# Mutating an antibody Fv against a Woesebacteria RNA-binding protein

The target was an RNA-binding protein from Candidatus Woesebacteria, or possibly one domain of it.

Target sequence: MKKLLEFLVKGILGSDNFKIAEESENGQGHFIISVPKEMVGLIIGKEGKTIKTIRNLLRVKATLEKVGVSVSVQEES

The site spanned helices, neighboring strands and short loops, mixing charged side chains with hydrophobic patches. The binder was an antibody Fv with a heavy and a light chain.

Starting sequences: VH: EVQLVESGGGLVKPGGSLKLSCAASGFTFSRYPMSWVRQSPEKRLEWVAEVDSNGSYTYYPDTLTGRFTISRDNAKNTLYLEMTSLRSEDTAMYYCASEIGVDEYWGQGTLVTVSA VL: DIVMTQSPSSLAVSVGEKVTMSCRSSQSLYQSDVDLNAVAWFQQKPGQSPKMLIYWASYRASGVPDRFTGSGSGTDFTLTISSVQAEDLAVYYCKQYVAPDTFGGGTKLEIK

In silico complex, binder last:
């Protein structure tokens, strides 16, 4: 799950300048994508399209593993 | 069990304002984005707004620009929709919704009627 | 915006009959990264809120009976109910989630 998300974010940003933290609770994974402020717009996309696409792709893998998944974005300080 | 309960709907005159609430329980609210979807009297469904899990980013369809504001209070497990400059075409049942796990959950809705 | 067009607008069938309804999109819903189509189907029974039946065009949501089957690709999608039951009286909506979500106009299923 985390490696898939790292691959997706690297492809979108074109760089390794991001961090992904993972939290887990009773089979539900939560991922926090930290990116520089200037890159937030690339991850979010117009009307949230890009972050929604990331969320949808993670849900395909979550479907196969029958677990919950969630993702949020924040600015790296 | 996941529960989403909307409130705050009612009758309002054109040009008026209304703030809707959605009380959430049965899941870790702060981990999931939340959305508002409305259903017209003609039964058409239309996405209205989305807010990310921590409340930092909000999204709206281009057609609703500037009149609606989505927000959330993660300490109270509550989602909000503030509507201003209401028009008769905003008359609808307003649902809150979220994709939790592989499923999508909807509340029961709260009715907003905009009429002179 | 991606326009979702459903047909027929309504139909009436007897219990036990097979039902097929259509959803067409103005743009392809295919997601090459996962080789799947970003389409969901929802059921709304009288007086109730919508409930998801199908996601990714063909995957059944939790608790959805096997008689519900989603199929299709690209711009053309189908929901099939193999043997309609009385409790299937509802309006059925398709939704795309390639772009900002948009819904079809619905297909009303009535039981004769």
């Amino acid at each position: 799950m985390k490696k898939l998300l790292e691959f997706l974010v690297k492809g979108i940003l074109g760089s390794d300048n991001f961090k992904i933290a993972e939290e887990s609770e009773n089979g539900q994974g939560h991922f926090i994508i930290s990116v520089p402020k200037e890159m937030v717009g690339l991850i979010i996309g117009k009307e949230g399209k890009t972050i929604k696409t990331i969320r949808n792709l993670l849900r395909v893998k979550a479907t196969l593993e029958k677990v919950g998944v969630s993702v949020s974005v924040q600015e790296e300080s | 069990e996941v529960q989403l309960v909307e409130s705050g709907g009612g009758l309002v005159k054109p040009g008026g304002s209304l703030k809707l609430s959605c009380a959430a329980s049965g899941f870790t609210f702060s981990r999931y984005p939340m959305s508002w979807v409305r259903q017209s009297p003609e039964k058409r469904l239309e996405w209205v707004a989305e807010v990310d899990s921590n409340g930092s980013y909000t999204y709206y369809p281009d057609t609703l620009t500037g009149r609606f504001t989505i927000s959330r209070d993660n300490a109270k497990n509550t989602l909000y929709l503030e509507m201003t400059s209401l028009r008769s075409e905003d008359t609808a049942m307003y649902y809150c919704a979220s994709e939790i796990g592989v499923d999508e959950y909807w509340g029961q809705g709260t009715l907003v009627t905009v009429s002179a | 915006d991606i326009v979702m067009t459903q047909s027929p607008s309504s139909l009436a069938v007897s219990v036990g009959e097979k039902v097929t309804m259509s959803c067409r999109s103005s743009q392809s819903l295919y997601q090459s990264d996962v080789d799947l189509n970003a389409v969901a189907w929802f059921q709304q029974k009288p007086g109730q809120s919508p409930k998801m039946l199908i996601y990714w065009a063909s995957y059944r949501a939790s608790g959805v009976p096997d008689r519900f089957t989603g199929s299709g690709s690209g711009t053309d999608f189908t929901l099939t109910i193999s043997s309609v039951q009385a409790e299937d009286l509802a309006v059925y909506y398709c939704k795309q989630y390639v772009a900002p979500d948009t819904f079809g106009g619905g297909t009303k299923l009535e039981i004769k």

Nothing here was made or tested at the bench; all structures and binding effects were computed. Residues are numbered sequentially along each chain. Each round was compared with the parent sequence, the best design up to that point.

## Round 1

Once heavy serine 53 to valine and heavy glutamate 99 to aspartate were introduced, the binder was predicted to hold the target far more loosely. In CDR-H2, Ser53 had grazed target His30, Val71 and Ser72, while Glu99 in CDR-H3 had formed a salt bridge with target Arg59. The variant could not be placed reliably, so neither a bulkier valine nor a shorter acid could be singled out. The parent was kept.

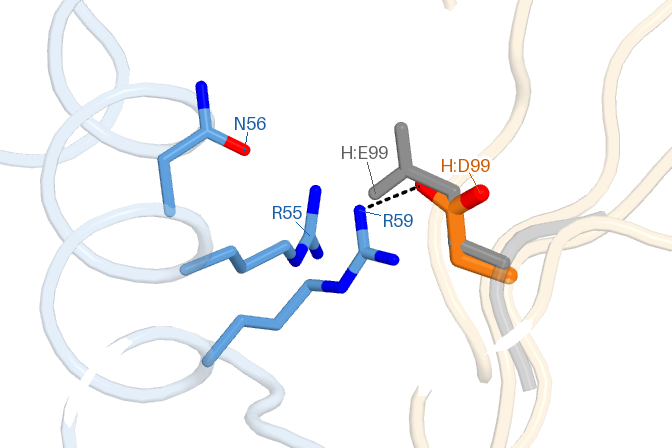
Heavy glutamate 99 to aspartate, with the old side chain gray, the new one orange, and target Arg55, Asn56 and Arg59 blue. These views use one predicted model apiece and draw its polar contacts as dashes; the text counts only contacts that most of the models share.

## Round 2

According to the structural model, heavy threonine 28 to tyrosine with light tyrosine 55 to arginine decreased binding. Thr28 in CDR-H1 had lightly touched target Glu25, and framework Tyr55 had brushed target Thr63. No dependable complex emerged, leaving the loss unexplained, and both mutations were dropped.

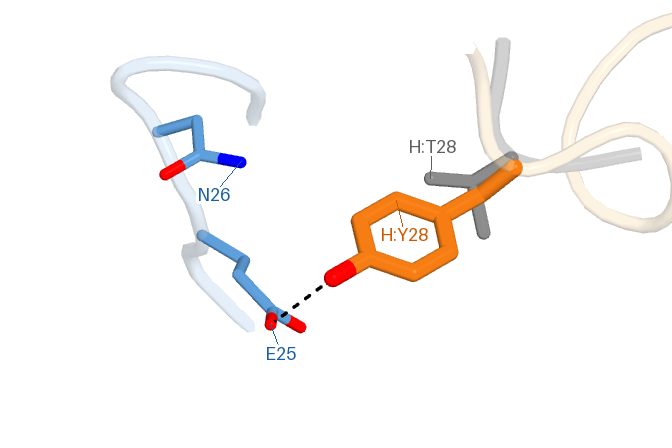
Heavy threonine 28 to tyrosine, with target Glu25 and Asn26.

## Round 3

Heavy arginine 31 to tyrosine and light proline 100 to arginine were evaluated together. This binder was predicted to bind more strongly than the parent sequence and replaced it.

In CDR-H1, Arg31 had formed salt bridges with target Glu23 and Glu25. Tyr31 instead lay against target Ser24, Glu25, Gln28 and His30, hydrogen bonded to the Glu25 backbone, and used its own backbone to bond with target Ser70. A broad ring may have suited this surface better than exposed charge pairs. In CDR-L3, Pro100 had rested against target Glu47, whereas Arg100 had no consistent partner yet. Neither mutation was isolated.

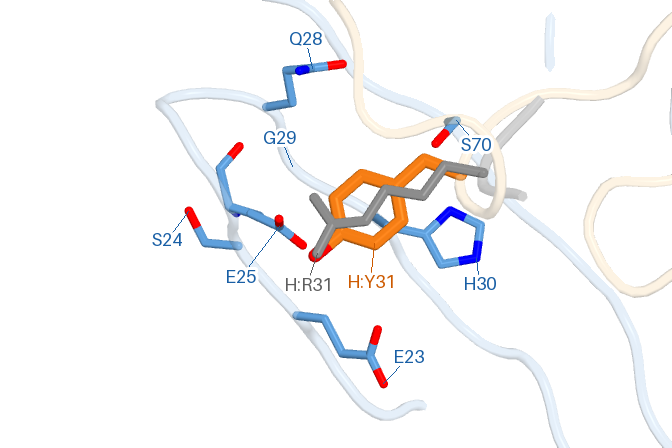
Heavy arginine 31 to tyrosine, with target Glu23, Ser24, Glu25, Gln28, His30 and Ser70.

## Round 4

With heavy phenylalanine 27 to valine and heavy tyrosine 31 to lysine in place, the binder was expected to hold the target more loosely. Val27 lost the faint contact of Phe27 with target Gln28. Lys31 formed a salt bridge with target Glu25 and kept the backbone bond to target Ser70, but gave up the ring's packing. Charge apparently did not repay that loss, although Val27 could also have unsettled CDR-H1. The parent stood.

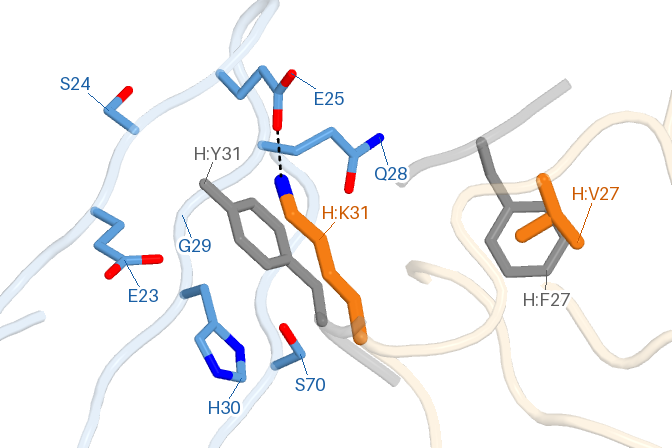
Heavy tyrosine 31 to lysine and phenylalanine 27 to valine, with target Glu25, Gln28, His30 and Ser70.

## Round 5

In the model, light tryptophan 56 to arginine with light tyrosine 97 to arginine sharply decreased binding. Trp56 in CDR-L2 had covered target Asn56 and Val60, and the backbone of Tyr97 in CDR-L3 had bonded to that same asparagine. The variant had no reliable placement and was discarded. Replacing rings with positive charges plausibly suited neither the hydrophobic valine nor the basic residues of this helix.

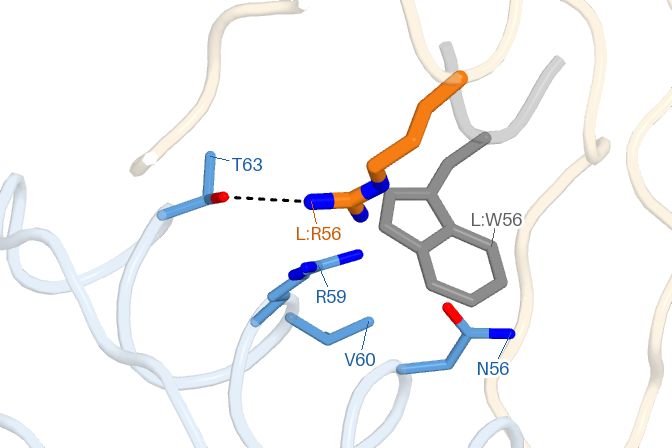
Light tryptophan 56 to arginine, with target Asn56, Arg59, Val60 and Thr63.

## Round 6

Heavy glutamate 99 to aspartate was evaluated with heavy glycine 101 to glutamate. This binder was predicted to bind more weakly than the parent sequence, which was retained. Asp99 preserved the packing and salt bridge with target Arg59, so the shorter acid could still reach. Gly101 had skimmed that arginine, while Glu101 met target Gly68. The contacts did not explain the decline, though losing glycine may have constrained CDR-H3.

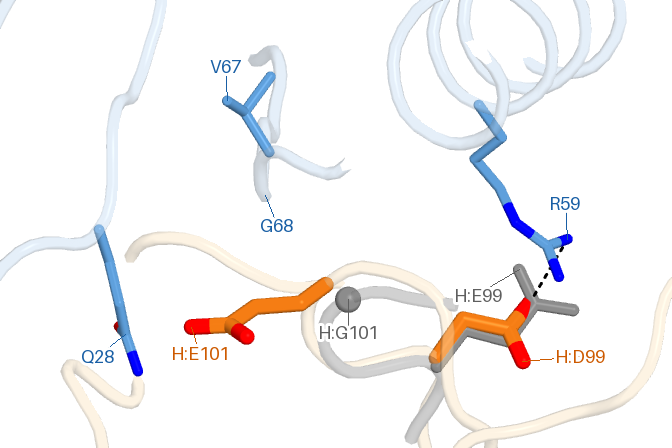
Heavy glutamate 99 to aspartate and glycine 101 to glutamate, with target Arg59 and Gly68.

## Round 7

Once heavy aspartate 103 to glycine and light leucine 36 to histidine were introduced, the binder was predicted to hold the target far more tightly, and it became the parent.

Heavy position 103 in CDR-H3 had no persistent target contact before or after, and His36 in CDR-L1 sat against target Val60 as leucine had. The gains appeared nearby: light Gln31 hydrogen bonded to target Asn56, light Val34 packed against that residue, and light Trp56 reached target Arg59. Either mutation might have helped the loops settle onto the helix.

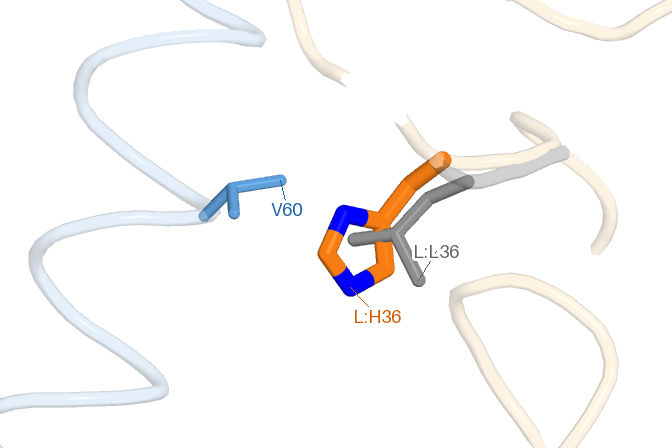
Light leucine 36 to histidine, with target Val60.

## Round 8

According to the model, heavy tyrosine 31 to lysine with heavy tyrosine 32 to glutamine greatly decreased binding. Lys31 paired with target Glu25 and still met His30, but lost the tyrosine's contacts with Gln28, Gly29 and Ser70. Tyr32 had hydrogen bonded to target Gln28 and packed against it and Ser70; Gln32 only grazed the serine. Heavy Asn54 also lost its bond to the target Val73 backbone. Flexible polar chains seemed poor substitutes for these adjacent rings, and the parent was kept.

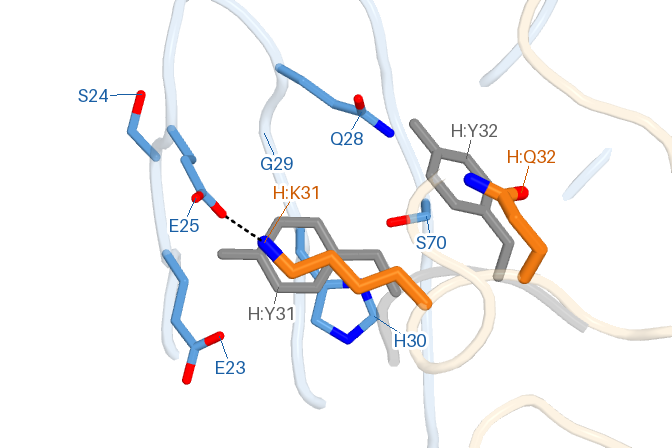
Heavy tyrosine 31 to lysine and tyrosine 32 to glutamine, with target Glu25, Gln28, Gly29, His30 and Ser70.

## Round 9

Heavy threonine 28 to serine and light tryptophan 56 to phenylalanine were evaluated. This binder was expected to bind about as strongly as the parent sequence, which stayed. Ser28 exchanged packing against target Glu25 for a hydrogen bond. Phe56 covered target Asn56, Arg59 and Val60 as tryptophan had, suggesting that a smaller aromatic face sufficed.

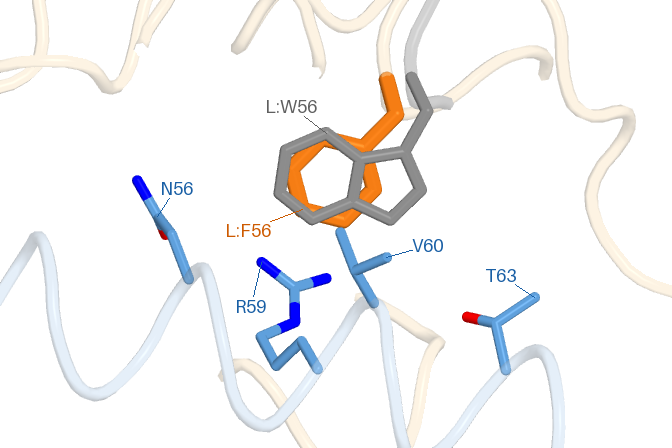
Light tryptophan 56 to phenylalanine, with target Asn56, Arg59, Val60 and Thr63.

## Round 10

With heavy tyrosine 32 to glycine and heavy tyrosine 57 to leucine, the binder was predicted to hold the target far more loosely. Tyr32 had engaged target Gln28 and Ser70, while Tyr57 in CDR-H2 had covered hydrophobic target Val40 and Ile44. The variant's position was uncertain, perhaps because separate aromatic supports went at once. It was not carried forward.

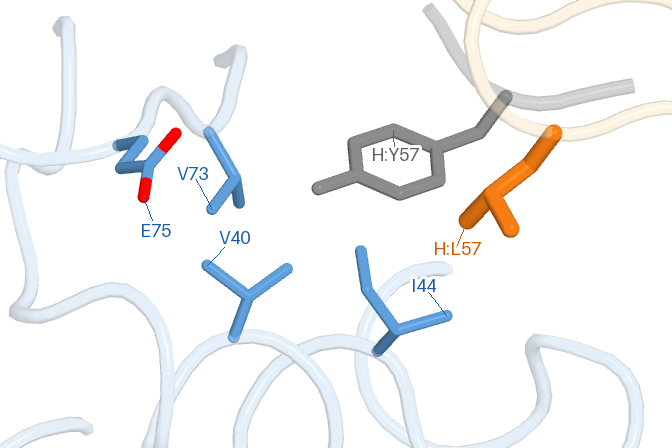
Heavy tyrosine 57 to leucine, with target Val40, Ile44, Val73 and Glu75.

## Round 11

In the structural model, heavy tyrosine 31 to tryptophan with light valine 98 to isoleucine greatly decreased binding. Trp31 packed broadly and hydrogen bonded to target Glu23, but lacked the backbone bonds from Tyr31 to target His30 and Ser70. Heavy Tyr32 also lost hold of target Gln28, so the larger ring may have displaced the loop. In CDR-L3, Ile98 only brushed target Lys52, one of valine's faint contacts. The parent stood.

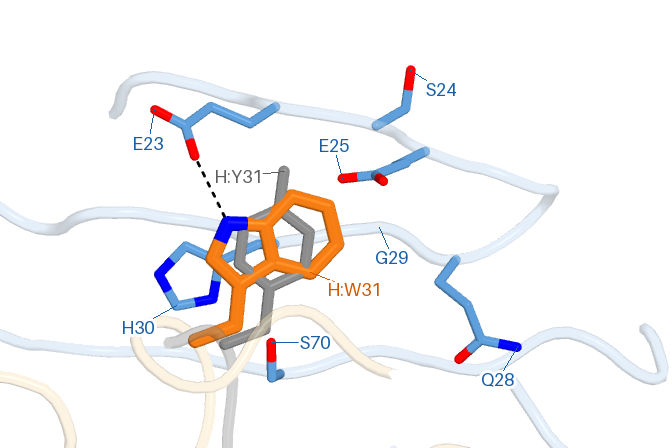
Heavy tyrosine 31 to tryptophan, with target Glu23, Ser24, Glu25, Gln28, His30 and Ser70.

## Round 12

Heavy tyrosine 57 to glutamine and light arginine 100 to lysine were evaluated. This binder was predicted to bind far more weakly than the parent sequence and was set aside. Gln57 kept target Ile44 but lost Val40. Arg100 by now formed a salt bridge with target Glu47, which Lys100 preserved. Poorer cover of the hydrophobic patch was a plausible cause, although light Gln31 and Val34 also let go of target Asn56.

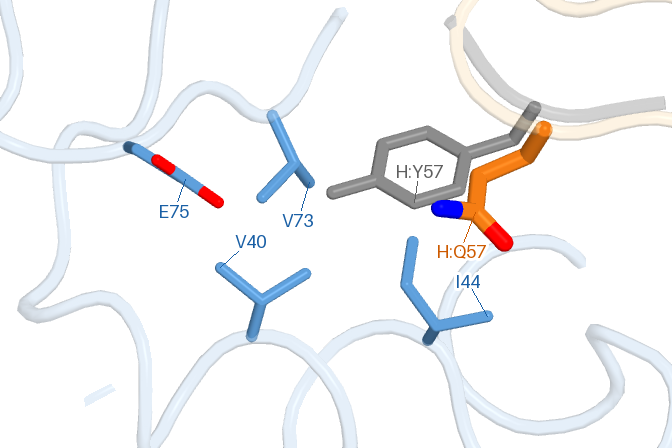
Heavy tyrosine 57 to glutamine, with target Val40 and Ile44.

## Round 13

Once heavy tyrosine 31 to histidine and light alanine 99 to tyrosine were introduced, the binder was predicted to hold the target about as before. His31 retained packing with target His30 and the backbone bond to Ser70, but covered less than tyrosine. In CDR-L3, Ala99 had grazed target Lys52, whereas Tyr99 lay against target Lys49. A loss and a gain may have cancelled, and the parent was unchanged.

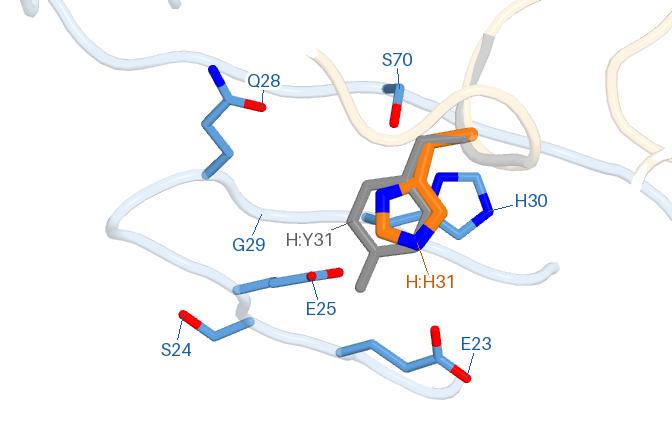
Heavy tyrosine 31 to histidine, with target Glu25, Gln28, His30 and Ser70.

## Round 14

According to the model, heavy valine 102 to alanine with light aspartate 33 to isoleucine increased binding, giving a new parent. In CDR-H3, Ala102 touched target Thr63 more lightly than valine had. In CDR-L1, Asp33 had skimmed target Thr53 and Leu57, and Ile33 skimmed only the leucine. Light Tyr59 gained packing against target Leu64. Removing a charge beside leucine, or bulk beside the helix, might have improved the fit, but the direct contacts explained little.

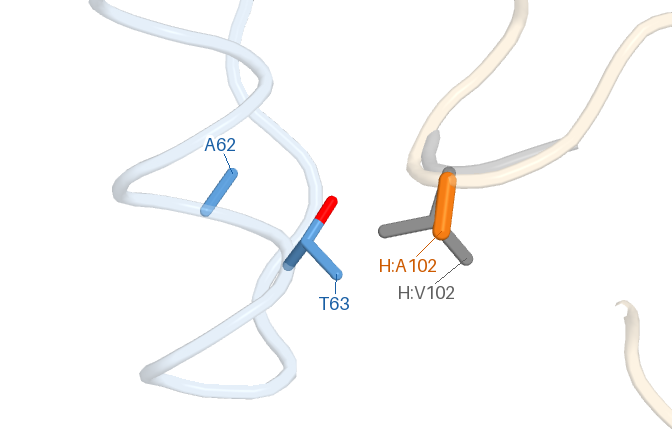
Heavy valine 102 to alanine, with target Ala62 and Thr63.

## Round 15

Heavy alanine 102 to glycine and light arginine 100 to glycine were evaluated. This binder was expected to bind far more weakly than the parent sequence, which was retained. Gly102 lost the remaining touch on target Thr63. Gly100 gave up the packing and salt bridge with target Glu47 and only brushed target Lys52. Bonds from heavy Asn54 and light Gln31 also disappeared. The missing charge pair and floppier loops could both have contributed.

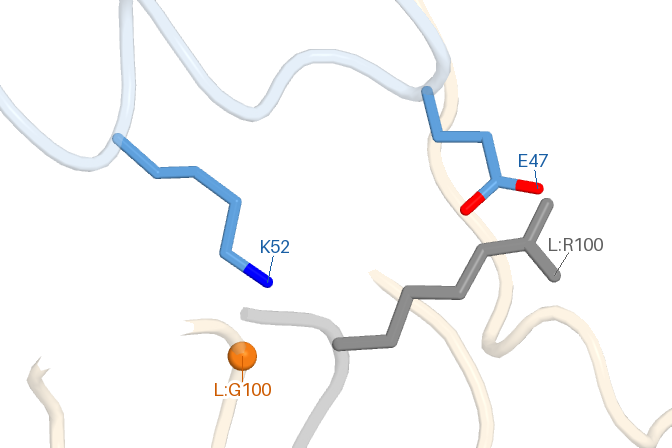
Light arginine 100 to glycine, with target Glu47 and Lys52.

## Round 16

With light isoleucine 33 to glutamate and light histidine 36 to leucine, the binder was predicted to hold the target more loosely. Glu33 pressed an acidic side chain against hydrophobic target Leu57, while Leu36 still met target Val60. The contacts gained in round 7 with target Asn56 and Arg59 vanished. This hinted that His36 supported its neighbors, though Glu33 could also have been responsible. Both mutations were dropped.

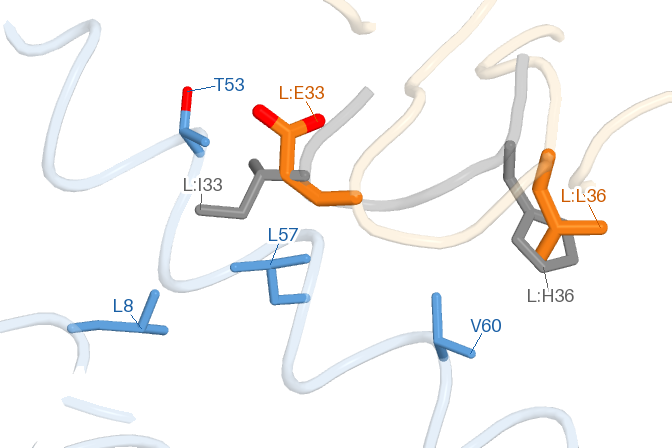
Light isoleucine 33 to glutamate and histidine 36 to leucine, with target Leu57 and Val60.

## Round 17

In the model, light isoleucine 33 to leucine with light alanine 99 to serine left binding about the same. Leu33 packed against target Leu8 and Leu57, where isoleucine had only grazed the latter, yet brought no evident benefit. Ser99 touched target Lys49 and Lys52 as faintly as alanine had. The parent was kept.

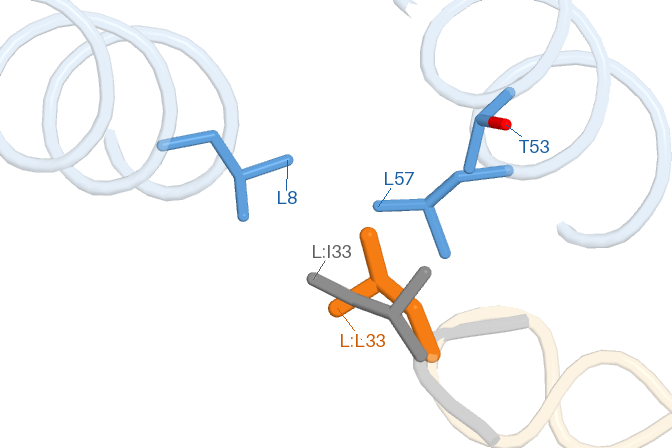
Light isoleucine 33 to leucine, with target Leu8, Thr53 and Leu57.

## The final design and what the target favors

The best design came from round 14. It carried heavy Tyr31, Ala102 and Gly103 and light Ile33, His36 and Arg100. It was predicted to bind far more strongly than the starting Fv, with a confidently modelled interface.

Final sequences: VH: EVQLVESGGGLVKPGGSLKLSCAASGFTFSYYPMSWVRQSPEKRLEWVAEVDSNGSYTYYPDTLTGRFTISRDNAKNTLYLEMTSLRSEDTAMYYCASEIGAGEYWGQGTLVTVSA VL: DIVMTQSPSSLAVSVGEKVTMSCRSSQSLYQSIVDHNAVAWFQQKPGQSPKMLIYWASYRASGVPDRFTGSGSGTDFTLTISSVQAEDLAVYYCKQYVARDTFGGGTKLEIK

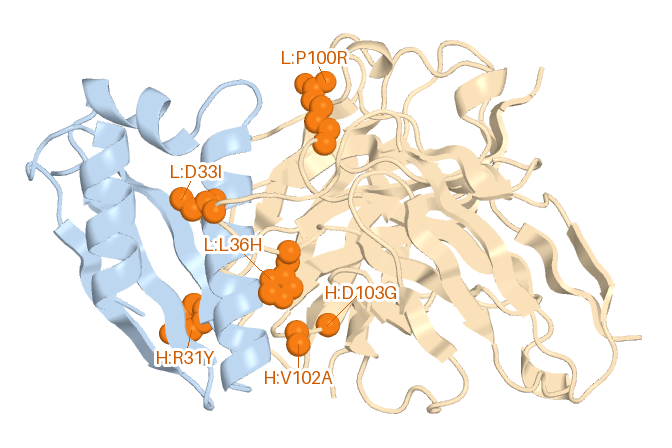
The whole final complex, with the target pale blue, the binder pale orange, and side chains that differ from the start as orange spheres.

Mutations always came in pairs, so single-position preferences remain inferences. The predictions favored tyrosines at heavy 31 and 32 against target Glu25, Gln28, His30 and Ser70, and at heavy 57 over target Val40 and Ile44. Along the helix bearing target Asn56 and Val60, they favored tryptophan or phenylalanine at light 56, histidine at light 36, a hydrogen bond from light Gln31, and a nonpolar side chain at light 33. Small residues suited heavy 102 and 103, namely alanine and glycine respectively.

Charges in the favored design had opposite partners: heavy Glu50 with target Arg55, heavy Glu99 with target Arg59, light Asp101 with target Lys52, and light Arg100 with target Glu47. Heavy Asp62, near that same glutamate, was an untested exception.

The predictions argued against trading interface rings for charged or flexible side chains, enlarging heavy Tyr31 to tryptophan, placing an acid beside target Leu57, or reducing heavy 102 and light 100 to glycine together.